The target is the thiol-disulphide oxidoreductase DCC from Alphaproteobacteria.

Target sequence: MIQIYYDGKCGLCSKEIQHYKHIAPAGIFAWHDVATDPSPLMPLGVAQADALRRLHAKDSQDKMHIGVDAFIVIWRHLPRWHLLATFISIPGIRHVTNFAYARFADYRFKRLPHCQLS

Starting nanobody, numbered sequentially along the chain: QVQLVESGGGLVQAGGTLKLSCAASGSTYGINYMAWYRQAPGKQRELVASIFDDGKTYYADSVKGRFTISKDNAENTLYLRMNSLKPEDTAVYYCKANDKNEYSIDTYWGQGTQVTVSS

Co-folded model of the target and the binder:
Amino acid sequence: MIQIYYDGKCGLCSKEIQHYKHIAPAGIFAWHDVATDPSPLMPLGVAQADALRRLHAKDSQDKMHIGVDAFIVIWRHLPRWHLLATFISIPGIRHVTNFAYARFADYRFKRLPHCQLS
Amino acid sequence: QVQLVESGGGLVQAGGTLKLSCAASGSTYGINYMAWYRQAPGKQRELVASIFDDGKTYYADSVKGRFTISKDNAENTLYLRMNSLKPEDTAVYYCKANDKNEYSIDTYWGQGTQVTVSS
């Protein structure tokens, strides 16, 4: 089962995750709101601040993916979205997209009150 | 590929002390987190203590005050000093390490070292 660790208190992030939950096949994903309950992060060796800063996804091989790579893990199992996953996975495109996401995620992290109290 | 080599296990009487070591090599990106886990016969593997590269530590309630985790960041060697050992501490102790970059975390486990505490 693929584990998703997301910021449930971020309005934009939550809306996106709720869409994925709606269209995802049953039994593939477990969804963890680590802004509300960070306890699943302790055995993973992931700080809550890092998980709030960027999306984390642990695939079925127990590898943790961060940022755009975490979204790619989700997209590969969604109808039609796997095409986007394939396109974004092209190495040049993946690196640029990850860099852009990292800048957006860092900006978002600095502006949200619950990230500052963590 | 990170390789983890545990040492320091053995047989000790209750109330005794052991020091476990875990040498890490082969890191590609950088080890930011190391931990000790243990697994007693017929039980699930459980977290004992952990340490991040910034020095922040965690201890399970069952070992607080008795066990001390430390890490030599220059040598990537993890230590666990176990004092006041009890028979319930008997288990195989496993070293865990995270090799982390900006995009992923790879987790590695050692083969384990047996700790046996006799009464």

All structures and binding effects described here are computed, not measured.

The first trial makes Ile105→Leu in the binder's CDR3, and our model estimates that this diminishes binding. Ile105 forms a backbone hydrogen bond with target Met64 and packs against Met64 and Ile66 on the same strand. Leucine keeps only the Met64 packing. Binder Tyr103 also loses its backbone bond to target Ile66, and binder Asp106 its salt bridge to target Lys63, despite small gains elsewhere. Isoleucine's β-branched shape probably suits this strand pairing better.

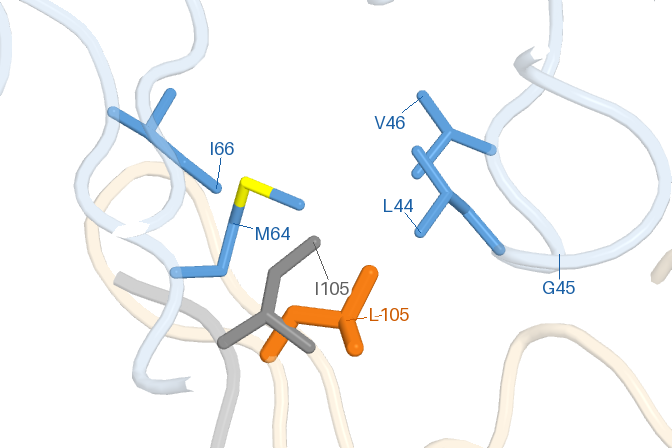
Ile105→Leu near target Met64 and Ile66, with the old side chain in gray, the new one in orange and target residues in blue. Throughout, dashed lines are the polar contacts of just the one model drawn; the description keeps to bonds found in a majority of the models.

If we introduce Tyr33→Arg in CDR1, the prediction is looser binding. Both side chains rest on target Gly45, but binder Lys96 loses its hydrogen bond to the backbone of target Pro43, and new contacts elsewhere in CDR3 do not compensate. Glycine exposes a flat patch of backbone, which a ring may cover better than a flexible, charged chain.

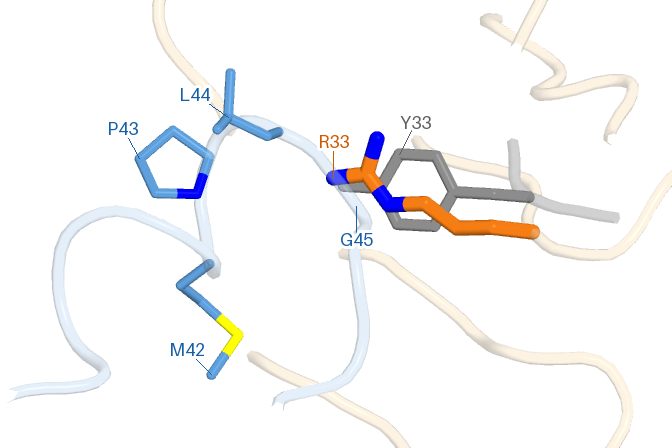
Tyr33→Arg beside target Met42, Pro43, Leu44 and Gly45.

With Lys100→Met in CDR3, the binder's predicted affinity rises. Lysine only grazes target Asp50 and Ile66, whereas methionine packs against Ile66, plausibly because an uncharged, greasy chain suits that hydrophobic neighbor. Binder Phe52 also reaches target Ala47, binder Asn98 bonds to the backbone of target Gly45, and binder Tyr103 meets target Asp69. This variant becomes the working design.

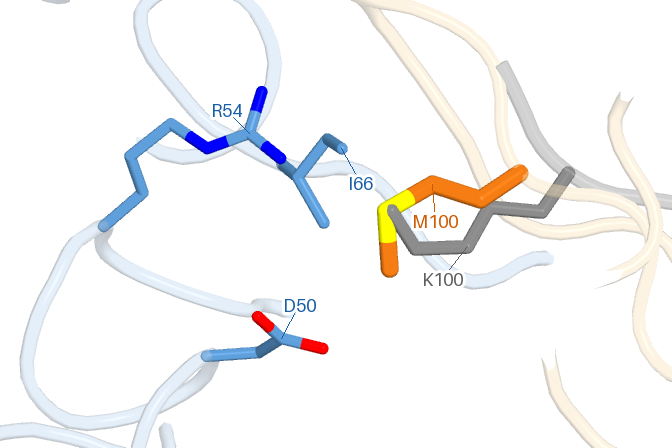
Lys100→Met with target Asp50, Arg54 and Ile66.

Combining Lys96→Arg, Asn101→Tyr and Asp106→Lys in CDR3 presumably makes the binder far inferior to the working design, and no reliable complex is predicted. Beforehand, binder Lys96 bonds to the backbone of target Pro43, Asn101 skims target Arg54 and Ile66, and Asp106 pairs with target Lys63. Turning that salt bridge into a meeting of like charges is a plausible cause, but the trial cannot separate the substitutions.

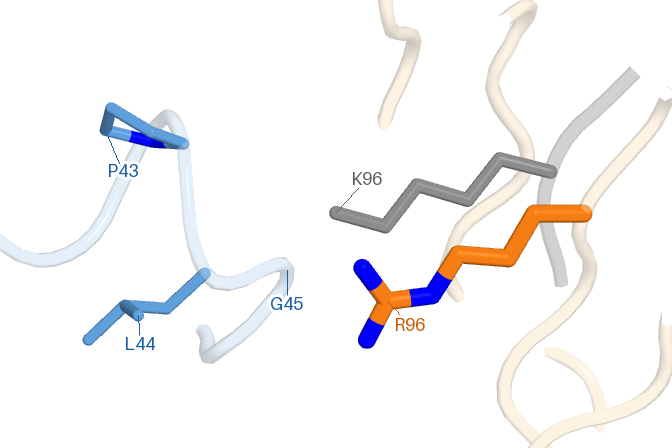
Lys96→Arg next to target Pro43, Leu44 and Gly45.

The interaction made by the variant with Tyr33→His, Lys96→Phe and Ile105→Met is expected to lose much of the working design's strength. There is no dependable pose to inspect. Phenylalanine cannot replace lysine's hydrogen bond to target Pro43, histidine offers target Gly45 a smaller ring, and methionine lacks the branching that isoleucine sets against target Met64 and Ile66. Any of these could contribute.

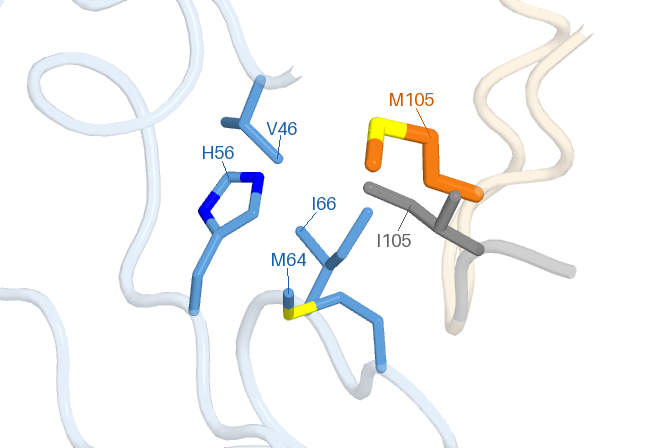
Ile105→Met among target Val46, His56, Met64 and Ile66.

The modeled complex suggests that Phe52→Tyr in CDR2 leaves binding about unchanged. Phenylalanine lies over the target loop at Gly45, Val46 and Ala47. Tyrosine keeps Gly45 and Ala47 but drops Val46, and its hydroxyl finds no hydrogen-bond partner on the target. Either ring seems acceptable, and the working design keeps Phe52.

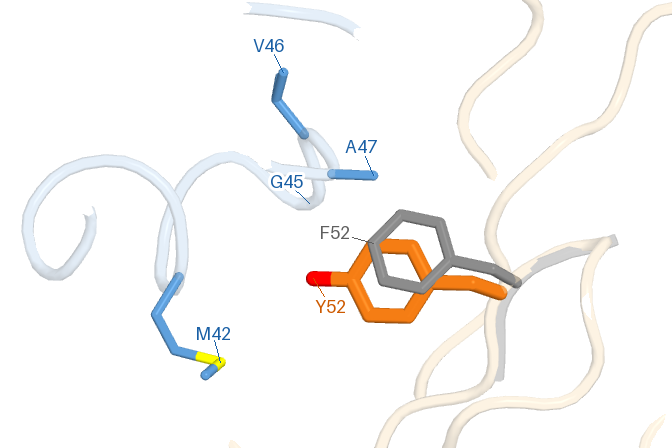
Phe52→Tyr beside target Gly45, Val46 and Ala47.

For Asn98→Tyr with Ile105→Leu, both in CDR3, our model estimates sharply diminished binding and gives no trustworthy pose. Binder Asn98 hydrogen-bonds to the backbone of target Leu44 and Gly45, which a bulky ring is unlikely to do from the same spot. Leucine alone costs less in the first trial, so the tyrosine probably adds to the damage.

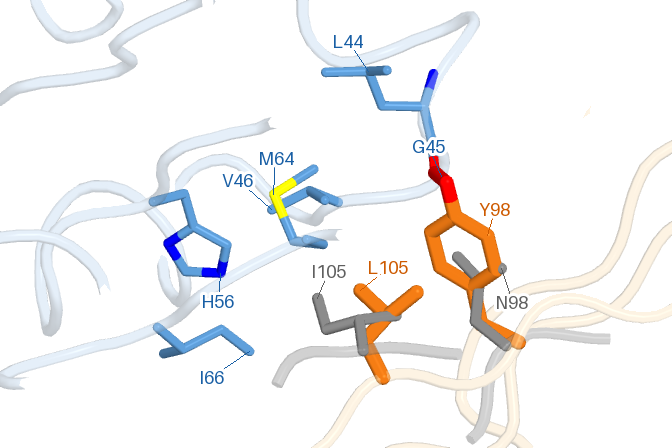
Asn98→Tyr and Ile105→Leu with target Leu44, Gly45, Met64 and Ile66.

If we introduce Phe52→Lys and Met100→Trp, we expect much looser binding, with no convincing placement of the binder. Lysine puts a charge where a ring covers target Gly45 to Ala47, and tryptophan may be too large for methionine's place against target Ile66. Their separate effects are unknown.

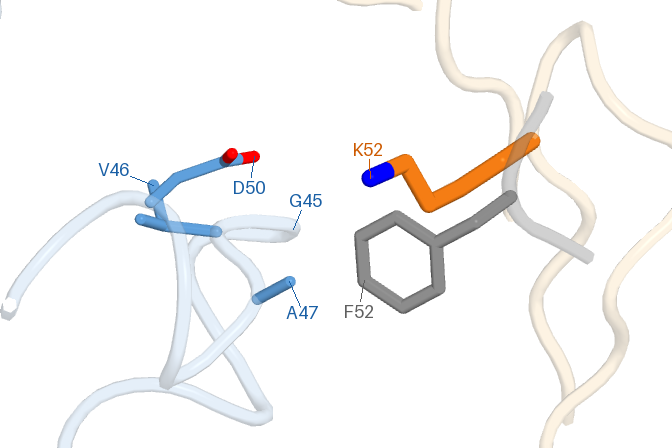
Phe52→Lys near target Gly45, Val46, Ala47 and Asp50.

With Tyr103→Ile and Asp106→Ile, predicted affinity falls steeply and the pose becomes uncertain. In the working design, Tyr103 pairs its backbone with target Ile66, packs against target Val68, Asp69, Arg94 and Asn98, and hydrogen-bonds to target His95. Isoleucine probably cannot span that helical surface, and at position 106 it cannot form the salt bridge to target Lys63.

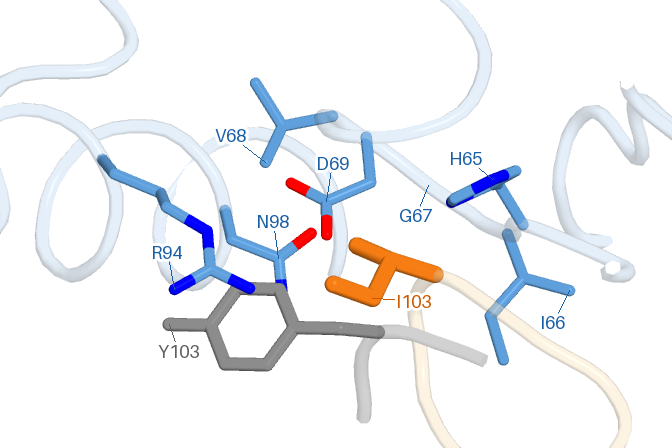
Tyr103→Ile, laid onto the earlier design's pose, with target Ile66, Val68, Asp69, Arg94 and Asn98.

Together, Tyr103→Thr and Ile105→Leu presumably make the binder inferior to the working design. Backbone bonds to target Ile66 and Met64 survive, but threonine packs only on target Asp69, giving up the rest of tyrosine's helical contacts. Leucine again misses Ile66, and binder Asp106 again loses target Lys63. Since leucine is unfavorable alone, threonine's share of the loss is unclear.

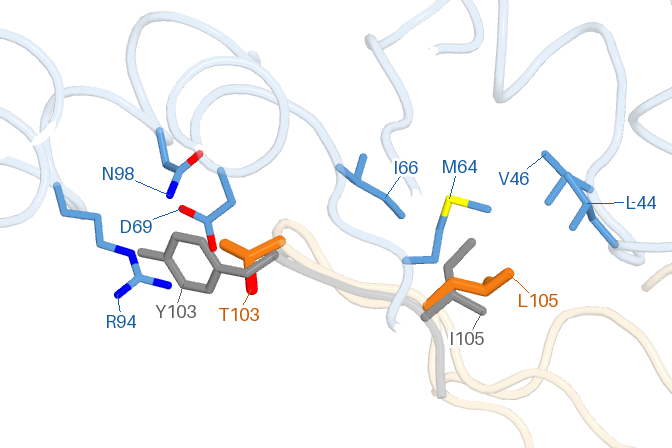
Tyr103→Thr and Ile105→Leu with target Met64, Ile66, Asp69, Arg94 and Asn98.

The interaction made by the variant with Gly30→Ser, Phe52→Tyr and Asp99→Glu is predicted to gain strength over the working design. Binder positions 30 in CDR1 and 99 in CDR3 make no lasting target contact before or after. Tyr52 covers target Gly45 and Ala47 and drops Val46, as it does when tried alone to no clear effect. The contacts do not explain the gain, and all three substitutions are carried forward.

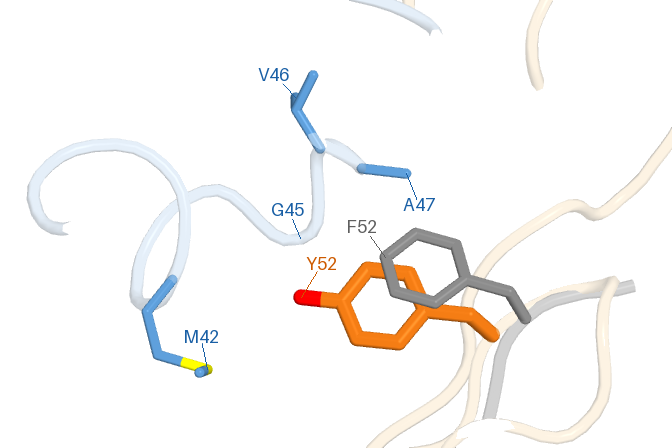
Phe52→Tyr with target Met42, Gly45, Val46 and Ala47.

The modeled complex suggests that Asp54→Asn in CDR2 with Lys96→Arg tightens binding. Binder position 54 has no stable target contact with either residue. Lysine at 96 bonds to the backbone of target Pro43, while arginine reaches Leu44 as well. Its broad guanidinium group suits the carbonyls exposed at the end of a helix, which makes it the likelier contributor, though neither substitution is tested alone. The result also suggests that Arg96 is not in itself the problem in the earlier combination with Tyr101 and Lys106. Both substitutions enter the working design.

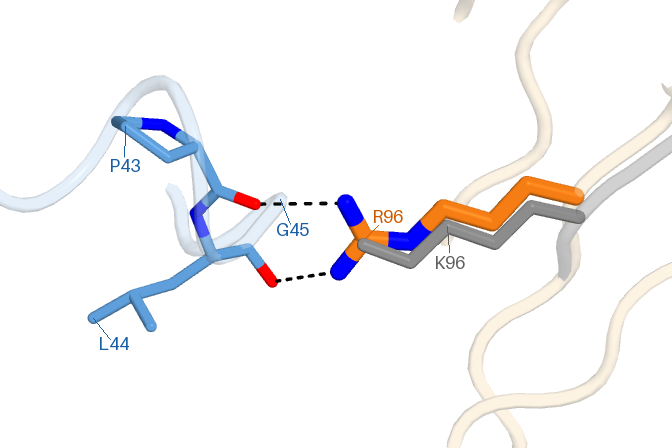
Lys96→Arg facing target Pro43, Leu44 and Gly45.

For Tyr52→Phe, Asn98→Leu and Ser104→Pro, our model estimates greatly diminished binding, without a credible complex. Reverting the ring on target Ala47 is probably mild, given the earlier single swap. Leucine, however, cannot make asparagine's bonds to target Leu44 and Gly45. Binder Ser104 only brushes target Lys63 to Ile66, but proline there could distort the backbone between binder residues 103 and 105, which pair with that strand.

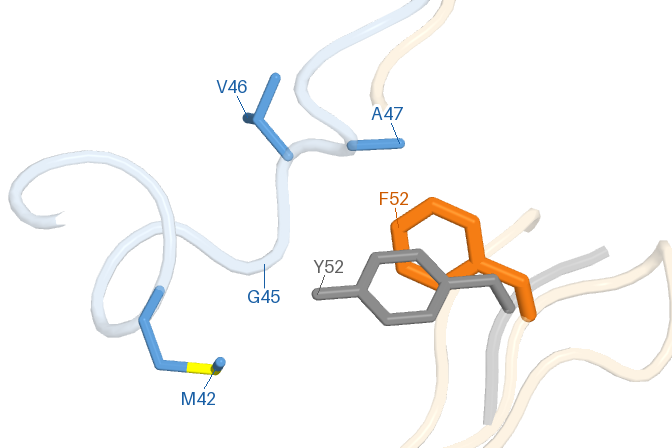
Tyr52→Phe, laid onto the earlier design's pose, beside target Gly45, Val46 and Ala47.

If we introduce Tyr103→Trp, the prediction is steady binding. Tryptophan keeps the backbone bond to target Ile66 and the packing on target Asp69, Arg94 and Asn98. It loses Val68 and packs against target His95 instead of hydrogen-bonding to it. A large aromatic surface appears to matter more than the hydroxyl. The working design retains tyrosine.

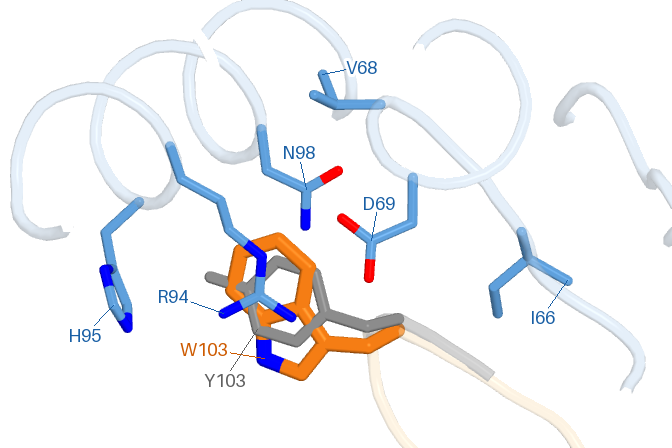
Tyr103→Trp among target Ile66, Val68, Asp69, Arg94, His95 and Asn98.

With Arg96→Gln, Ser104→Arg and Ile105→Thr, computed affinity falls a long way, and no pose can be trusted. Glutamine is shorter than the arginine that reaches target Pro43 and Leu44, and Arg104 brings positive charge near target Lys63. Threonine keeps β-branching but offers less hydrophobic surface to target Met64 and Ile66. The loss cannot be assigned to any one of them.

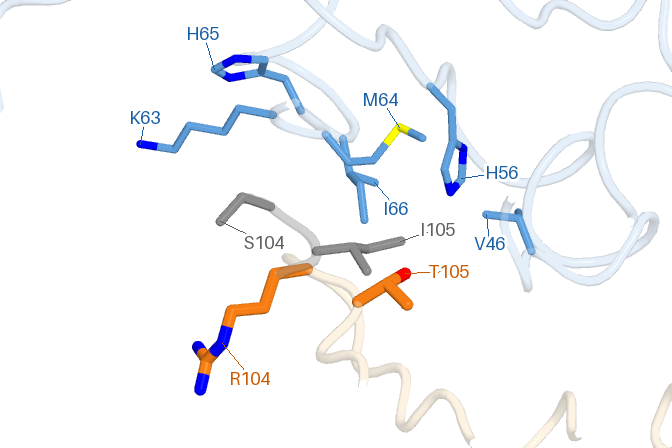
Ser104→Arg and Ile105→Thr along target Lys63, Met64, His65 and Ile66.

On its own, Asn98→Arg presumably makes the binder far inferior to the working design, again with no reliable pose. Arginine can donate hydrogen bonds, but it is probably too long to fit where asparagine meets the backbone of target Leu44 and Gly45. A need for a compact polar side chain would also fit the results for the variants carrying tyrosine or leucine here.

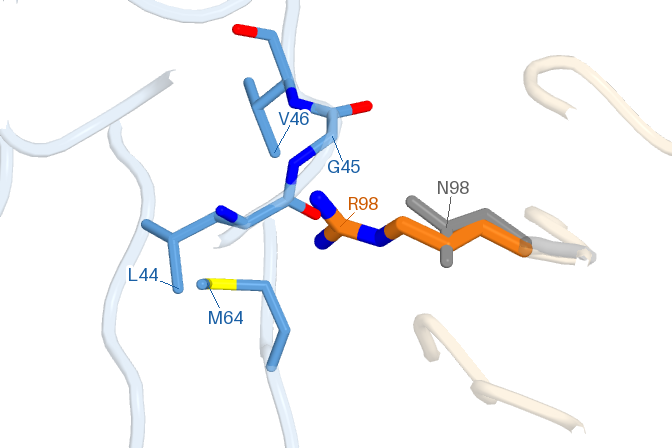
Asn98→Arg, laid onto the earlier design's pose, with target Leu44, Gly45, Val46 and Met64.

The interaction made by the Tyr33→Thr variant is expected to lose strength against the working design. Threonine still packs on target Gly45 and even adds a hydrogen bond to its backbone. The contacts alone do not account for the loss, though, as with arginine here, the broad face of the tyrosine ring may be what is missing.

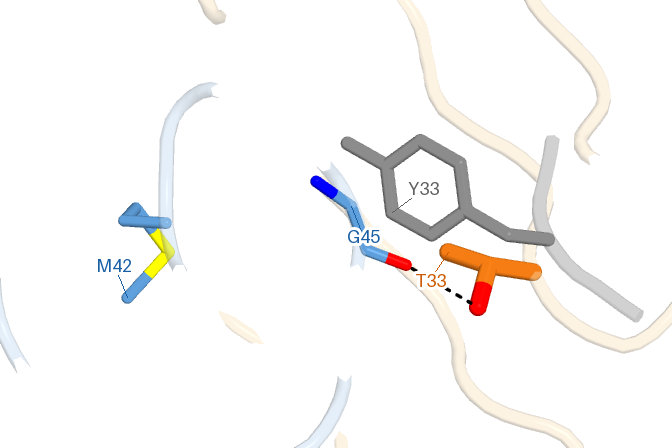
Tyr33→Thr near target Met42 and Gly45.

The modeled complex suggests that Tyr33→Phe with Glu102→Tyr in CDR3 loosens binding. Phenylalanine stays on target Gly45. Binder Tyr102 keeps glutamate's backbone bond to target Asn98, packs on target His95 and Asn98, and bonds to the backbone of target Phe99, while binder Tyr52 gains target Val46. These added contacts leave the loss unexplained. It could reflect the missing Tyr33 hydroxyl or the removal of a negative charge near target Arg54, with which Glu102 pairs in the starting design.

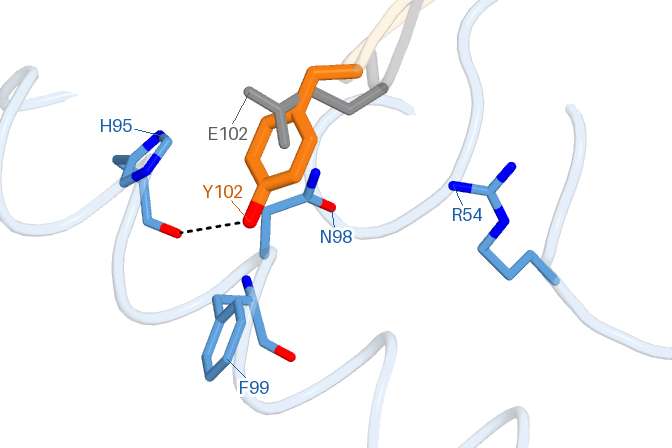
Glu102→Tyr with target Arg54, His95, Asn98 and Phe99.

The best design overall carries Gly30→Ser, Phe52→Tyr, Asp54→Asn, Lys96→Arg, Asp99→Glu and Lys100→Met. It is predicted to bind far better than the starting nanobody, with a confidently modeled interface.

Final sequence: QVQLVESGGGLVQAGGTLKLSCAASGSTYSINYMAWYRQAPGKQRELVASIYDNGKTYYADSVKGRFTISKDNAENTLYLRMNSLKPEDTAVYYCRANEMNEYSIDTYWGQGTQVTVSS

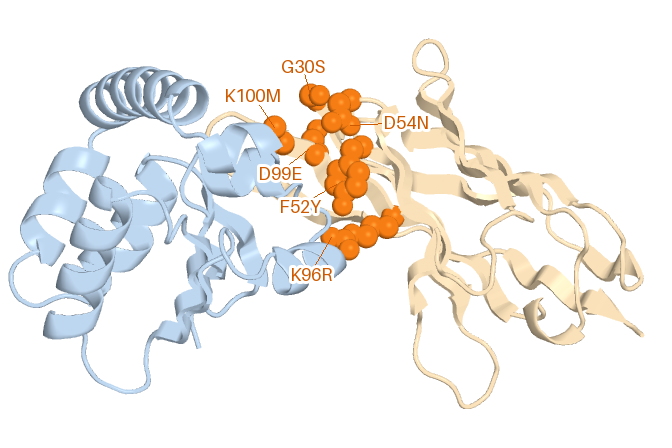
The whole final complex, with the target in pale blue, the binder in pale orange and side chains that differ from the start as orange spheres.

Against this target, the predictions favor a binder whose CDR3 pairs with the strand at target Met64 and Ile66 through the backbones of binder residues 103 and 105. Isoleucine at 105 and methionine at 100 supply hydrophobic packing on that strand, and a large aromatic at 103, tyrosine or tryptophan, covers the neighboring helices. The exposed backbone of target Pro43 to Gly45 favors hydrogen-bond donors of the right length: a long, basic side chain at binder position 96, with arginine in the best design, and the compact asparagine at 98. Binder Tyr33 and an aromatic at 52 cover the target's Gly45 to Ala47 loop, while binder Leu47 and Tyr58, neither of them varied, rest on target Met42.

The predictions disfavor leucine at binder position 105, arginine at 98, and arginine or threonine at 33. With less certainty, because the substitutions come in combinations, they also argue against small side chains at 103, proline or arginine at 104, lysine at 52, and losing the acids at 102 and 106, even though neither forms a salt bridge in the final model. Extra contacts alone are no guarantee of better predicted binding.